Mutating a minibinder against a phosphotyrosine protein phosphatase domain

The target was a phosphotyrosine protein phosphatase I domain-containing protein from Microbotryomycetes.

Target sequence: MPYSVLFVCLGNICRSPLAEAVFAHLVQSRGLSNSFDKIDSAGTAGYHVGEEPDERSVATCKKHGVPINSLCRQLQKSDFDDFDVIVGMDTMNMTNIEKIRPKNSKAKVSLFGAYGDGKVIQDPYYGGPGGFEETYQQCLAYSEGLLADLGFGQDSNGSECGNGGGSGRL

Starting binder: MTEEEKDRIFAEMKRDLDELLAQGISAVEAYIILRAKFKKKYGLTDQEFRDIFLPRIAPFSKEFRNIF

In silico complex, binder last:
């Protein structure tokens, strides 16, 4: 069964579109597209619905050769049935995700940083130019950790594990 | 666009925002209404609207300070 993965922040214009783009690009570049169904992002709030991502997220993705073309949408209860993995960028995102989570949802919900160093991805909106590059580097590292958790990690010799949906160890 | 022009446009945005909130319209709905109006009126992109409104509203509203 292919996996579906959802990236969530508050506004869905700075962090979660960047995370979506980085993860989708990593999946494609590793030849794993057939193992994934939906890769998407959403916001916990509705301010920016229909808006394009922040230009700095776009510029950062372009700098790294990563395509980005999402439009903001709001997180819905149906997402918990449609996605296997839902990640929040920071602790406030996690709180807001849990508030709307249905009782019997199948989705695994965790901080994105749990797949790496355990840190939050801070909102880069008011930060200096380096904030978006730091966000990108976190998204890349945590995307690699998420792939490994799903059974698609790269070992020290570069081998891919072709585990097609099991929760097996690597 | 100069900072002075942005300040004048923001003053108009602020008047409209205050009126919408006084009518009982939520902050989310008010934001969406302002965006549609001012993008059309001044030919702004989503980014240009955000760049005028969000830095300037922060002293007046905690709610709009962290909507990213």
């Amino acid at each position: 069964m292919p996996y579906s993965v959802l990236f969530v922040c508050l506004g869905n214009i700075c962090r979660s579109p960047l995370a979506e783009a980085v993860f989708a690009h990593l999946v494609q570049s590793r030849g794993l597209s057939n193992s994934f169904d939906k890769i998407d992002s959403a916001g916990t709030a509705g301010y920016h619905v229909g808006e394009e991502p922040d230009e700095r997220s776009v510029a950062t993705c372009k700098k790294h050769g990563v395509p980005i073309n999402s439009l903001c949408r709001q997180l819905q209860k149906s997402d918990f049935d449609d996605f296997d993995v839902i990640v929040g960028m920071d602790t406030m995102n996690m709180t807001n995700i849990e508030k709307i989570r249905p009782k019997n949802s199948k989705a695994k919900v965790s901080l994105f940083g749990a797949y790496g160093d355990g840190k939050v991805i801070q909102d880069p909106y008011y930060g200096g130019p380096g904030g978006f590059e730091e966000t990108y580097q976190q998204c890349l590292a945590y995307s690699e950790g998420l792939l490994a958790d799903l059974g698609f990690g790269q070992d020290s010799n570069g081998s891919e594990c072709g585990n097609g949906g099991g929760s097996g160890r690597l | 666009m100069t900072e002075e022009e942005k300040d004048r446009i923001f003053a108009e945005m602020k008047r409209d925002l205050d009126e919408l909130l006084a009518q009982g319209i939520s902050a989310v709905e008010a934001y969406i209404i302002l965006r549609a109006k001012f993008k059309k009126k001044y030919g702004l992109t989503d980014q240009e609207f955000r760049d005028i409104f969000l830095p300037r509203i922060a002293p007046f509203s905690k709610e709009f300070r962290n909507i990213f």

All structures and effects on binding were predicted by computer, and none was measured.

1. D46N+F68Q was predicted to improve binding over the starting binder. On helix 3, N46 still lay against target E51 and hydrogen-bonded to target E52, but no longer brought a negative charge to these acidic residues. At the binder's C-terminus, Q68 kept the phenylalanine's contacts with target G11, I13, Y125 and Y126 and added a hydrogen bond to Y126. Binder R50 and L54 also gained backbone hydrogen bonds to target Y125 and Y126, respectively. Less repulsion or better hydrogen bonding could have been responsible, as neither mutation was tested alone. This design became the incumbent.

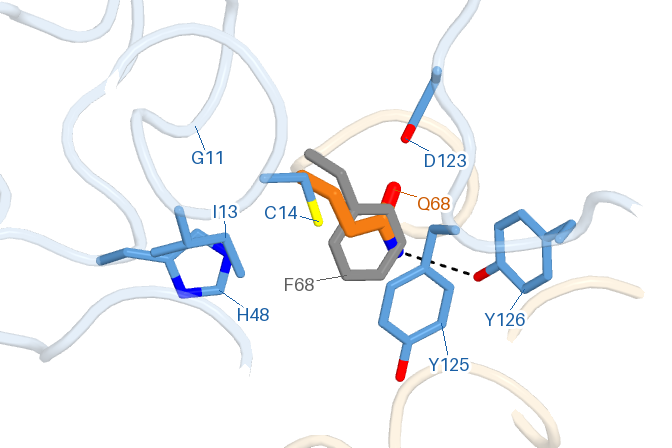
F68Q, with the old side chain in gray, the new one in orange and target residues, including I13, Y125 and Y126, in blue. Here and below, any dashes link polar atoms that lie close in one sampled model; the text counts only contacts that most of the models share.

2. Y31I+L54W was predicted to impair binding severely. In the incumbent, Y31 on helix 2 rested against target Y47 and H48 and hydrogen-bonded to the histidine, while L54 on helix 3 met target Y125. The variant could not be placed reliably, so the loss of an aromatic contact and crowding by tryptophan remained only possible causes.

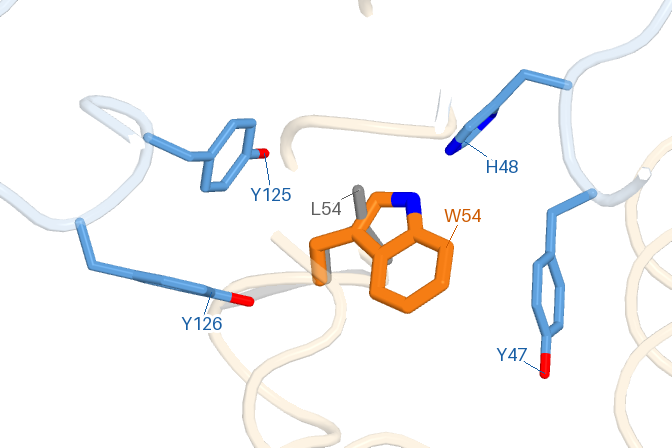
L54W overlaid on the earlier design's pose, with target Y47, H48, Y125 and Y126.

3. With N46I+A58V, predicted binding was again greatly impaired. Isoleucine had no polar side chain to reproduce the hydrogen bond from N46 to target E52, and valine added bulk where A58 had only grazed target Y126. Both are also β-branched and may have strained helix 3, but there was no dependable complex to inspect.

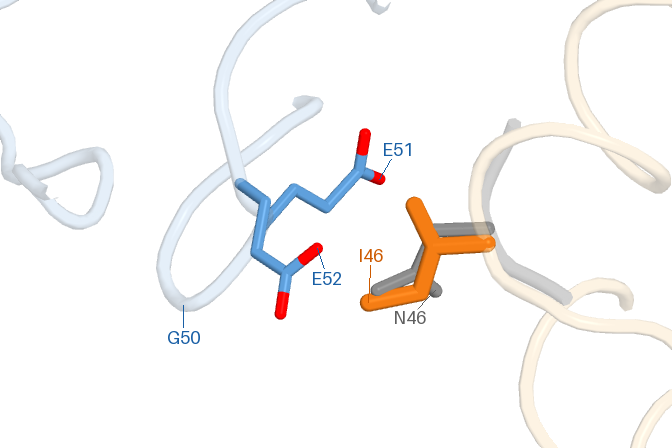
N46I beside target G50, E51 and E52.

4. I67V, in the binder's C-terminal loop, was predicted to impair binding. Valine preserved both the packing against target Y47 and the backbone hydrogen bond to target H48, and binder E63 gained a backbone hydrogen bond to target Y47. The contacts did not explain the decline, though the shorter side chain may have filled the site less well.

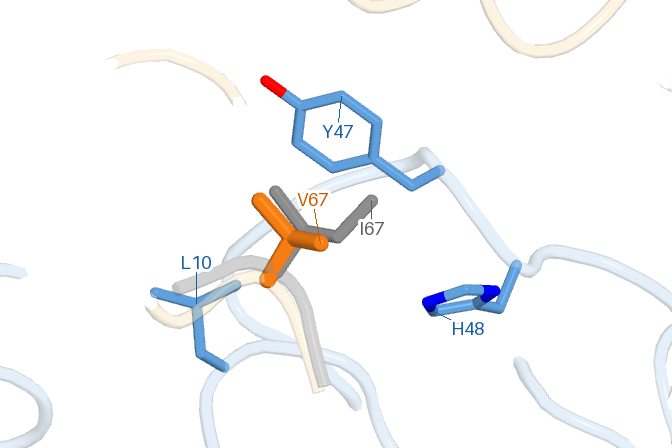
I67V with target L10, Y47 and H48.

5. Q47H+P55V, both on helix 3, strongly impaired predicted binding. H47 still touched target E55 but lacked the glutamine's hydrogen bond to its backbone. V55, like the proline before it, made only glancing contact near target Y126. Binder R50 lost its backbone hydrogen bond to target Y125, and binder D51 no longer lay close to target E55. The helix may have shifted, through either mutation.

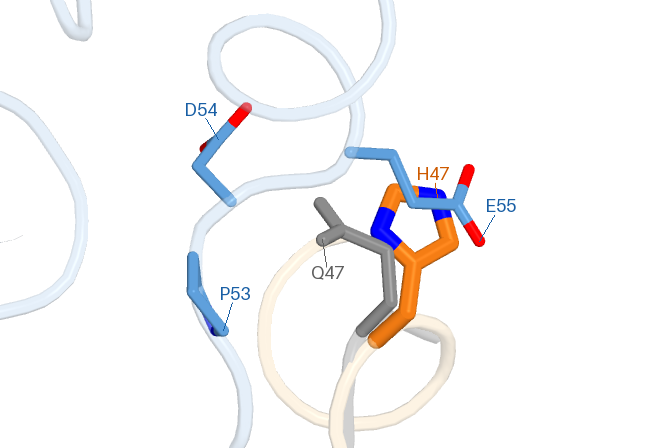
Q47H next to target P53, D54 and E55.

6. For I32V+E63W, the prediction was a large impairment of binding. I32 on helix 2 had just brushed target G46 and Y47, whereas E63 on helix 4 had hydrogen-bonded to that tyrosine. Exchanging a carboxylate for a bulky indole plausibly broke this bond, although the modelled complex was too uncertain to show it.

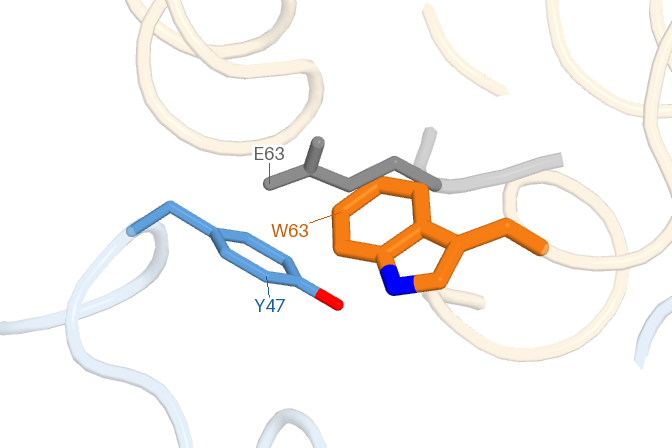
E63W and target Y47.

7. Y31N+I67L was predicted to impair binding. Both new residues touched target Y47, and N31 hydrogen-bonded to its backbone. However, position 31 lost its packing and hydrogen bond with target H48, and position 67 lost its backbone hydrogen bond to the same residue. A looser hold on this histidine was a likely cause, which a new contact between binder Q47 and target D54 did not offset.

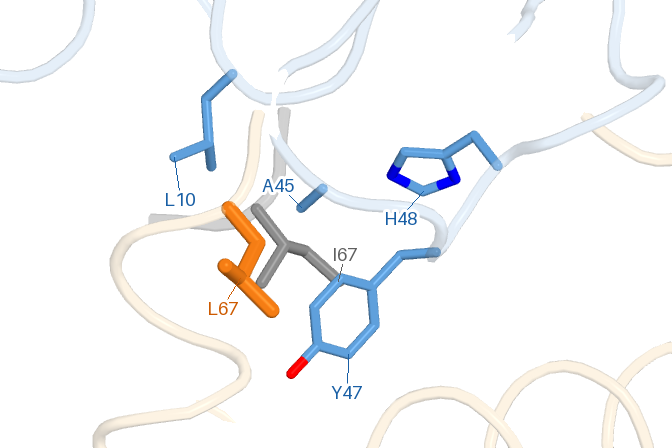
I67L among target L10, A45, Y47 and H48.

8. F38Y+R65A was predicted to improve binding. Position 38 on helix 2 had no persistent target contact before or after. On helix 4, R65 had leaned on target Y126, while A65 formed a backbone hydrogen bond to it. Binder Q68 gave up its backbone bond to target G11, gaining packing against target C14 and D123 and a hydrogen bond to D123. The small, helix-favoring alanine may have let the C-terminus settle differently, but an indirect contribution from Y38 could not be excluded. Both mutations were carried forward.

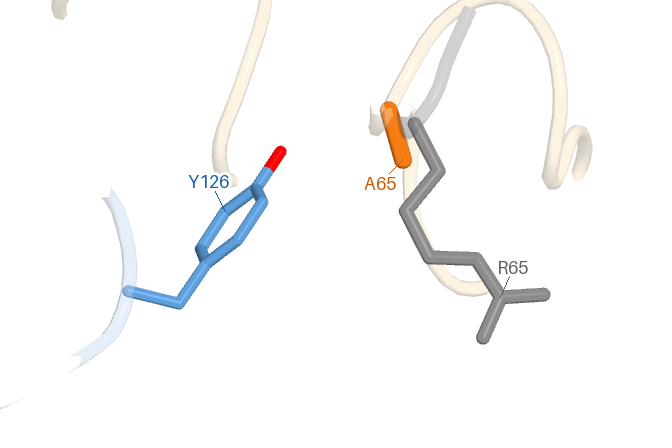
R65A alongside target Y126.

9. N46F+D51N impaired predicted binding relative to the new incumbent. On helix 3, N51 replaced a like-charge approach to target E55 with a hydrogen bond, while F46 stayed against target E51 but lost the bond to target E52. Binder Q68 regained its bond to target G11 and stopped packing against target C14 and D123. The losses apparently outweighed any relief of repulsion.

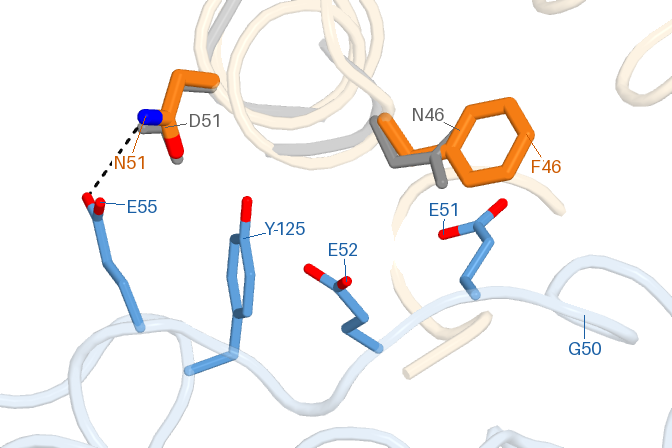
N46F+D51N with target E51, E52, E55 and Y125.

10. E63D+A65E was predicted to impair binding sharply. The shorter D63 was linked to target Y47 through a backbone hydrogen bond instead of the glutamate's bond, and E65 lost steady contact with target Y126. Packing also disappeared between binder I67 and target H48, and between binder Q68 and target D123. This suggested that the helix 4 mutations had disturbed the loop after them.

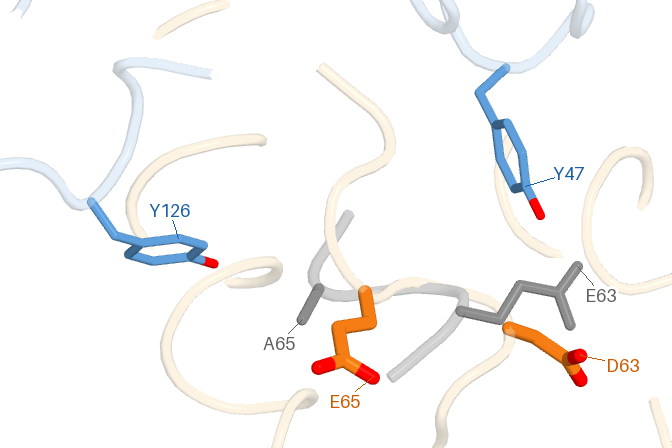
E63D+A65E with target Y47 and Y126.

11. Q47D+D51Y brought a large predicted impairment of binding. Y51 hydrogen-bonded to target D54, E55 and R56 and reached target Y125, but D47 set a negative charge beside target D54 and E55. Binder V28, N46 and Q68 also lost contacts with target G46, E52 and C14, respectively. Repulsion at D47 or displacement by the large tyrosine may have cost more than the new bonds supplied.

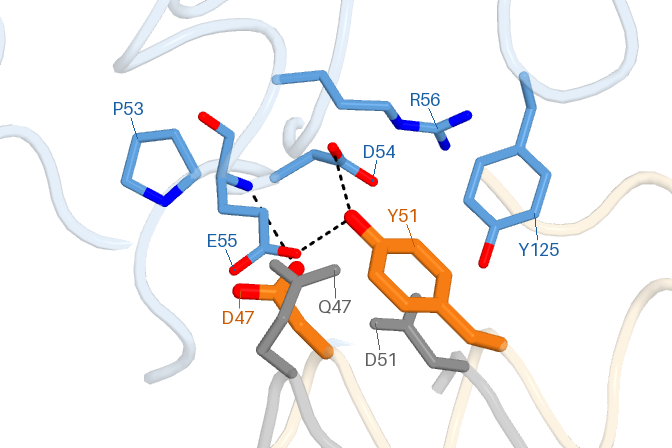
Q47D+D51Y near target D54, E55, R56 and Y125.

12. L54I was predicted to improve binding. Like leucine, isoleucine sat against target Y125 and made a backbone hydrogen bond to target Y126. The unchanged contacts offered no explanation, though the different branching may have fitted the aromatic ring more closely. I54 was kept in the incumbent.

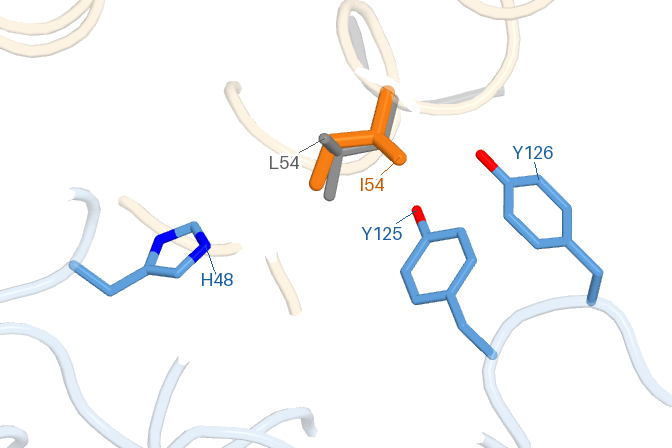
L54I beside target H48, Y125 and Y126.

13. With D51L+Q68M, binding was predicted to be greatly impaired. L51 removed the like charge near target E55 but scarcely reached target Y125. M68 kept the packing against target I13, C14 and Y125, yet lost both packing and hydrogen bonding with target D123. Binder R50 also lost its bond to the backbone of target E52. The result was consistent with a role for the Q68 amide, although D51L may have shared the blame.

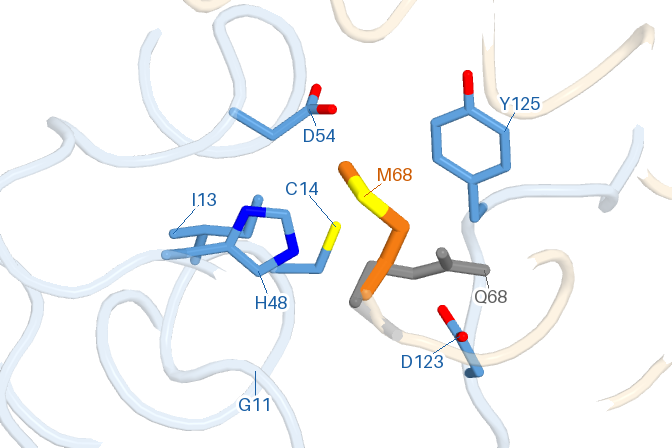
Q68M among target residues including I13, C14, D123 and Y125.

14. Y31S+R50H severely impaired predicted binding. In the incumbent, R50 on helix 3 lay against target I13 and H48, formed a salt bridge with target E51 and hydrogen-bonded to the backbone of target E52 and P53. Histidine, shorter and mostly neutral, was unlikely to do all this, and serine had no ring to offer target Y47 and H48. No trustworthy pose emerged to confirm either inference.

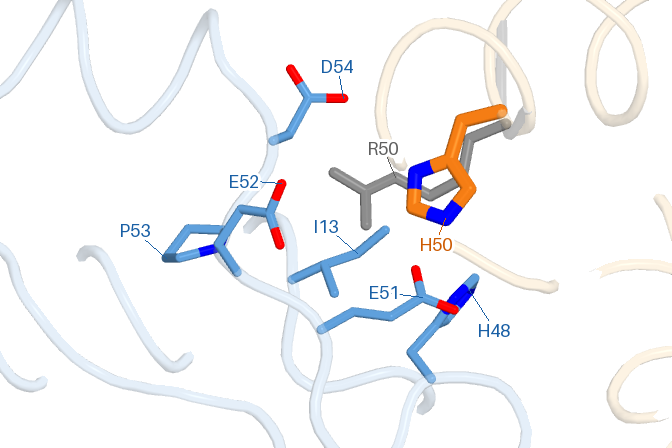
R50H overlaid on the earlier design's pose, with target I13, H48, E51, E52 and P53.

15. D51A alone was predicted to impair binding. Alanine removed the negative charge near target E55 and only skimmed target Y125, while binder Q47 gained a hydrogen bond to the backbone of target P53. These contacts did not account for the outcome: the seemingly unfavorable aspartate was preferred to a small neutral residue.

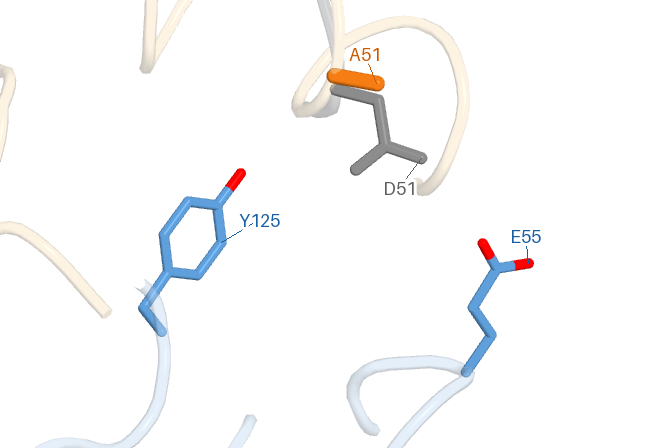
D51A with target E55 and Y125.

16. Y31F+R50Q was predicted to impair binding heavily. Phenylalanine retained the ring that had met target Y47 and H48, whereas glutamine lacked the reach of arginine and the charge for a salt bridge with target E51. That made R50Q the likelier cause, but the mutations were not separated and the binder's placement was uncertain.

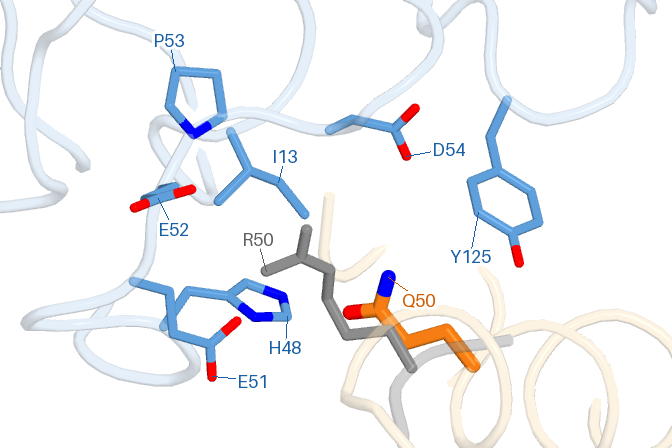
R50Q near target residues including I13, H48, E51 and E52.

17. A27L+E63L greatly impaired predicted binding. A27 on helix 2 had sat at the edge of target Y47, and E63 had hydrogen-bonded to it. Leucine could have crowded the first site and could not supply a side-chain hydrogen bond at the second, though no reliable pose was available to check.

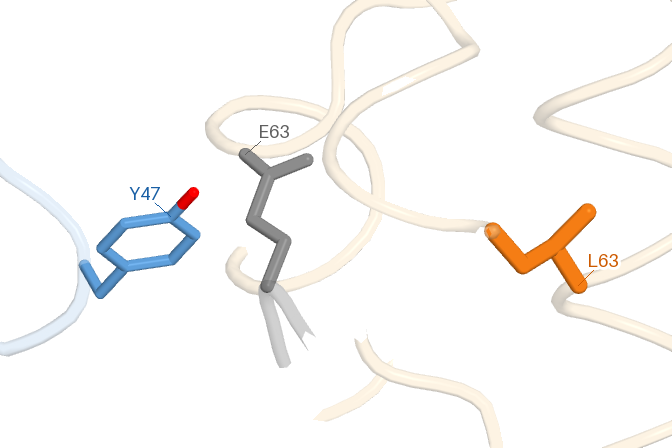
E63L overlaid on the earlier design's pose, with target Y47.

Design 12 was the best overall. It carried F38Y+D46N+L54I+R65A+F68Q and was predicted to bind far better than the starting binder, with a confidently modelled interface.

Final binder: MTEEEKDRIFAEMKRDLDELLAQGISAVEAYIILRAKYKKKYGLTNQEFRDIFIPRIAPFSKEFANIQ

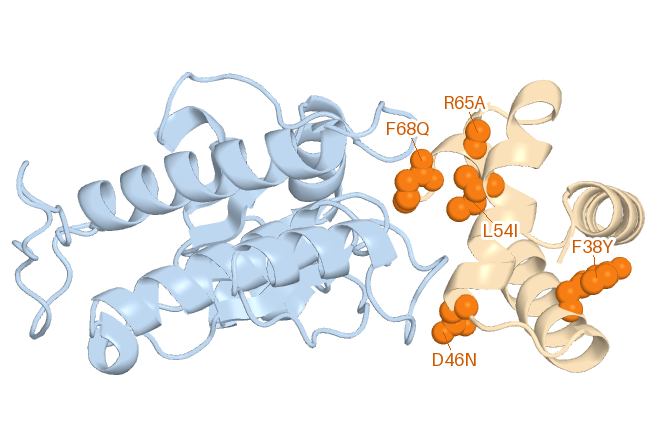
The whole final complex, with the target in pale blue, the binder in pale orange and the side chains that differ from the start as orange spheres.

Along the target's acidic stretch from E51 to E55, the predictions favored mainly positive or neutral polar partners. Binder R35 and R50 supplied salt bridges to target E51, and the amides N46 and Q47 hydrogen-bonded to target E52 and E55. Binder D51 was the exception, since every design that replaced it fared worse, although only alanine was tested alone.

Around target Y47 and H48, the favored binder offered an aromatic Y31, a polar E63 and an isoleucine at 67, which outperformed valine. Binder V28 and F64 added packing there but, like R35, were never varied. Near target C14, D123, Y125 and Y126, the predictions favored isoleucine over leucine at binder position 54, together with a small A65 and a hydrogen-bonding Q68, each of which arrived with a partner mutation.

The predictions argued against replacing binder R50, loosening the contacts with target H48, putting acids at binder positions 47 or 65, and exchanging the polar side chains at 46, 63 or 68 for hydrophobic ones. These cautions came from paired mutations, so each position's share remained uncertain.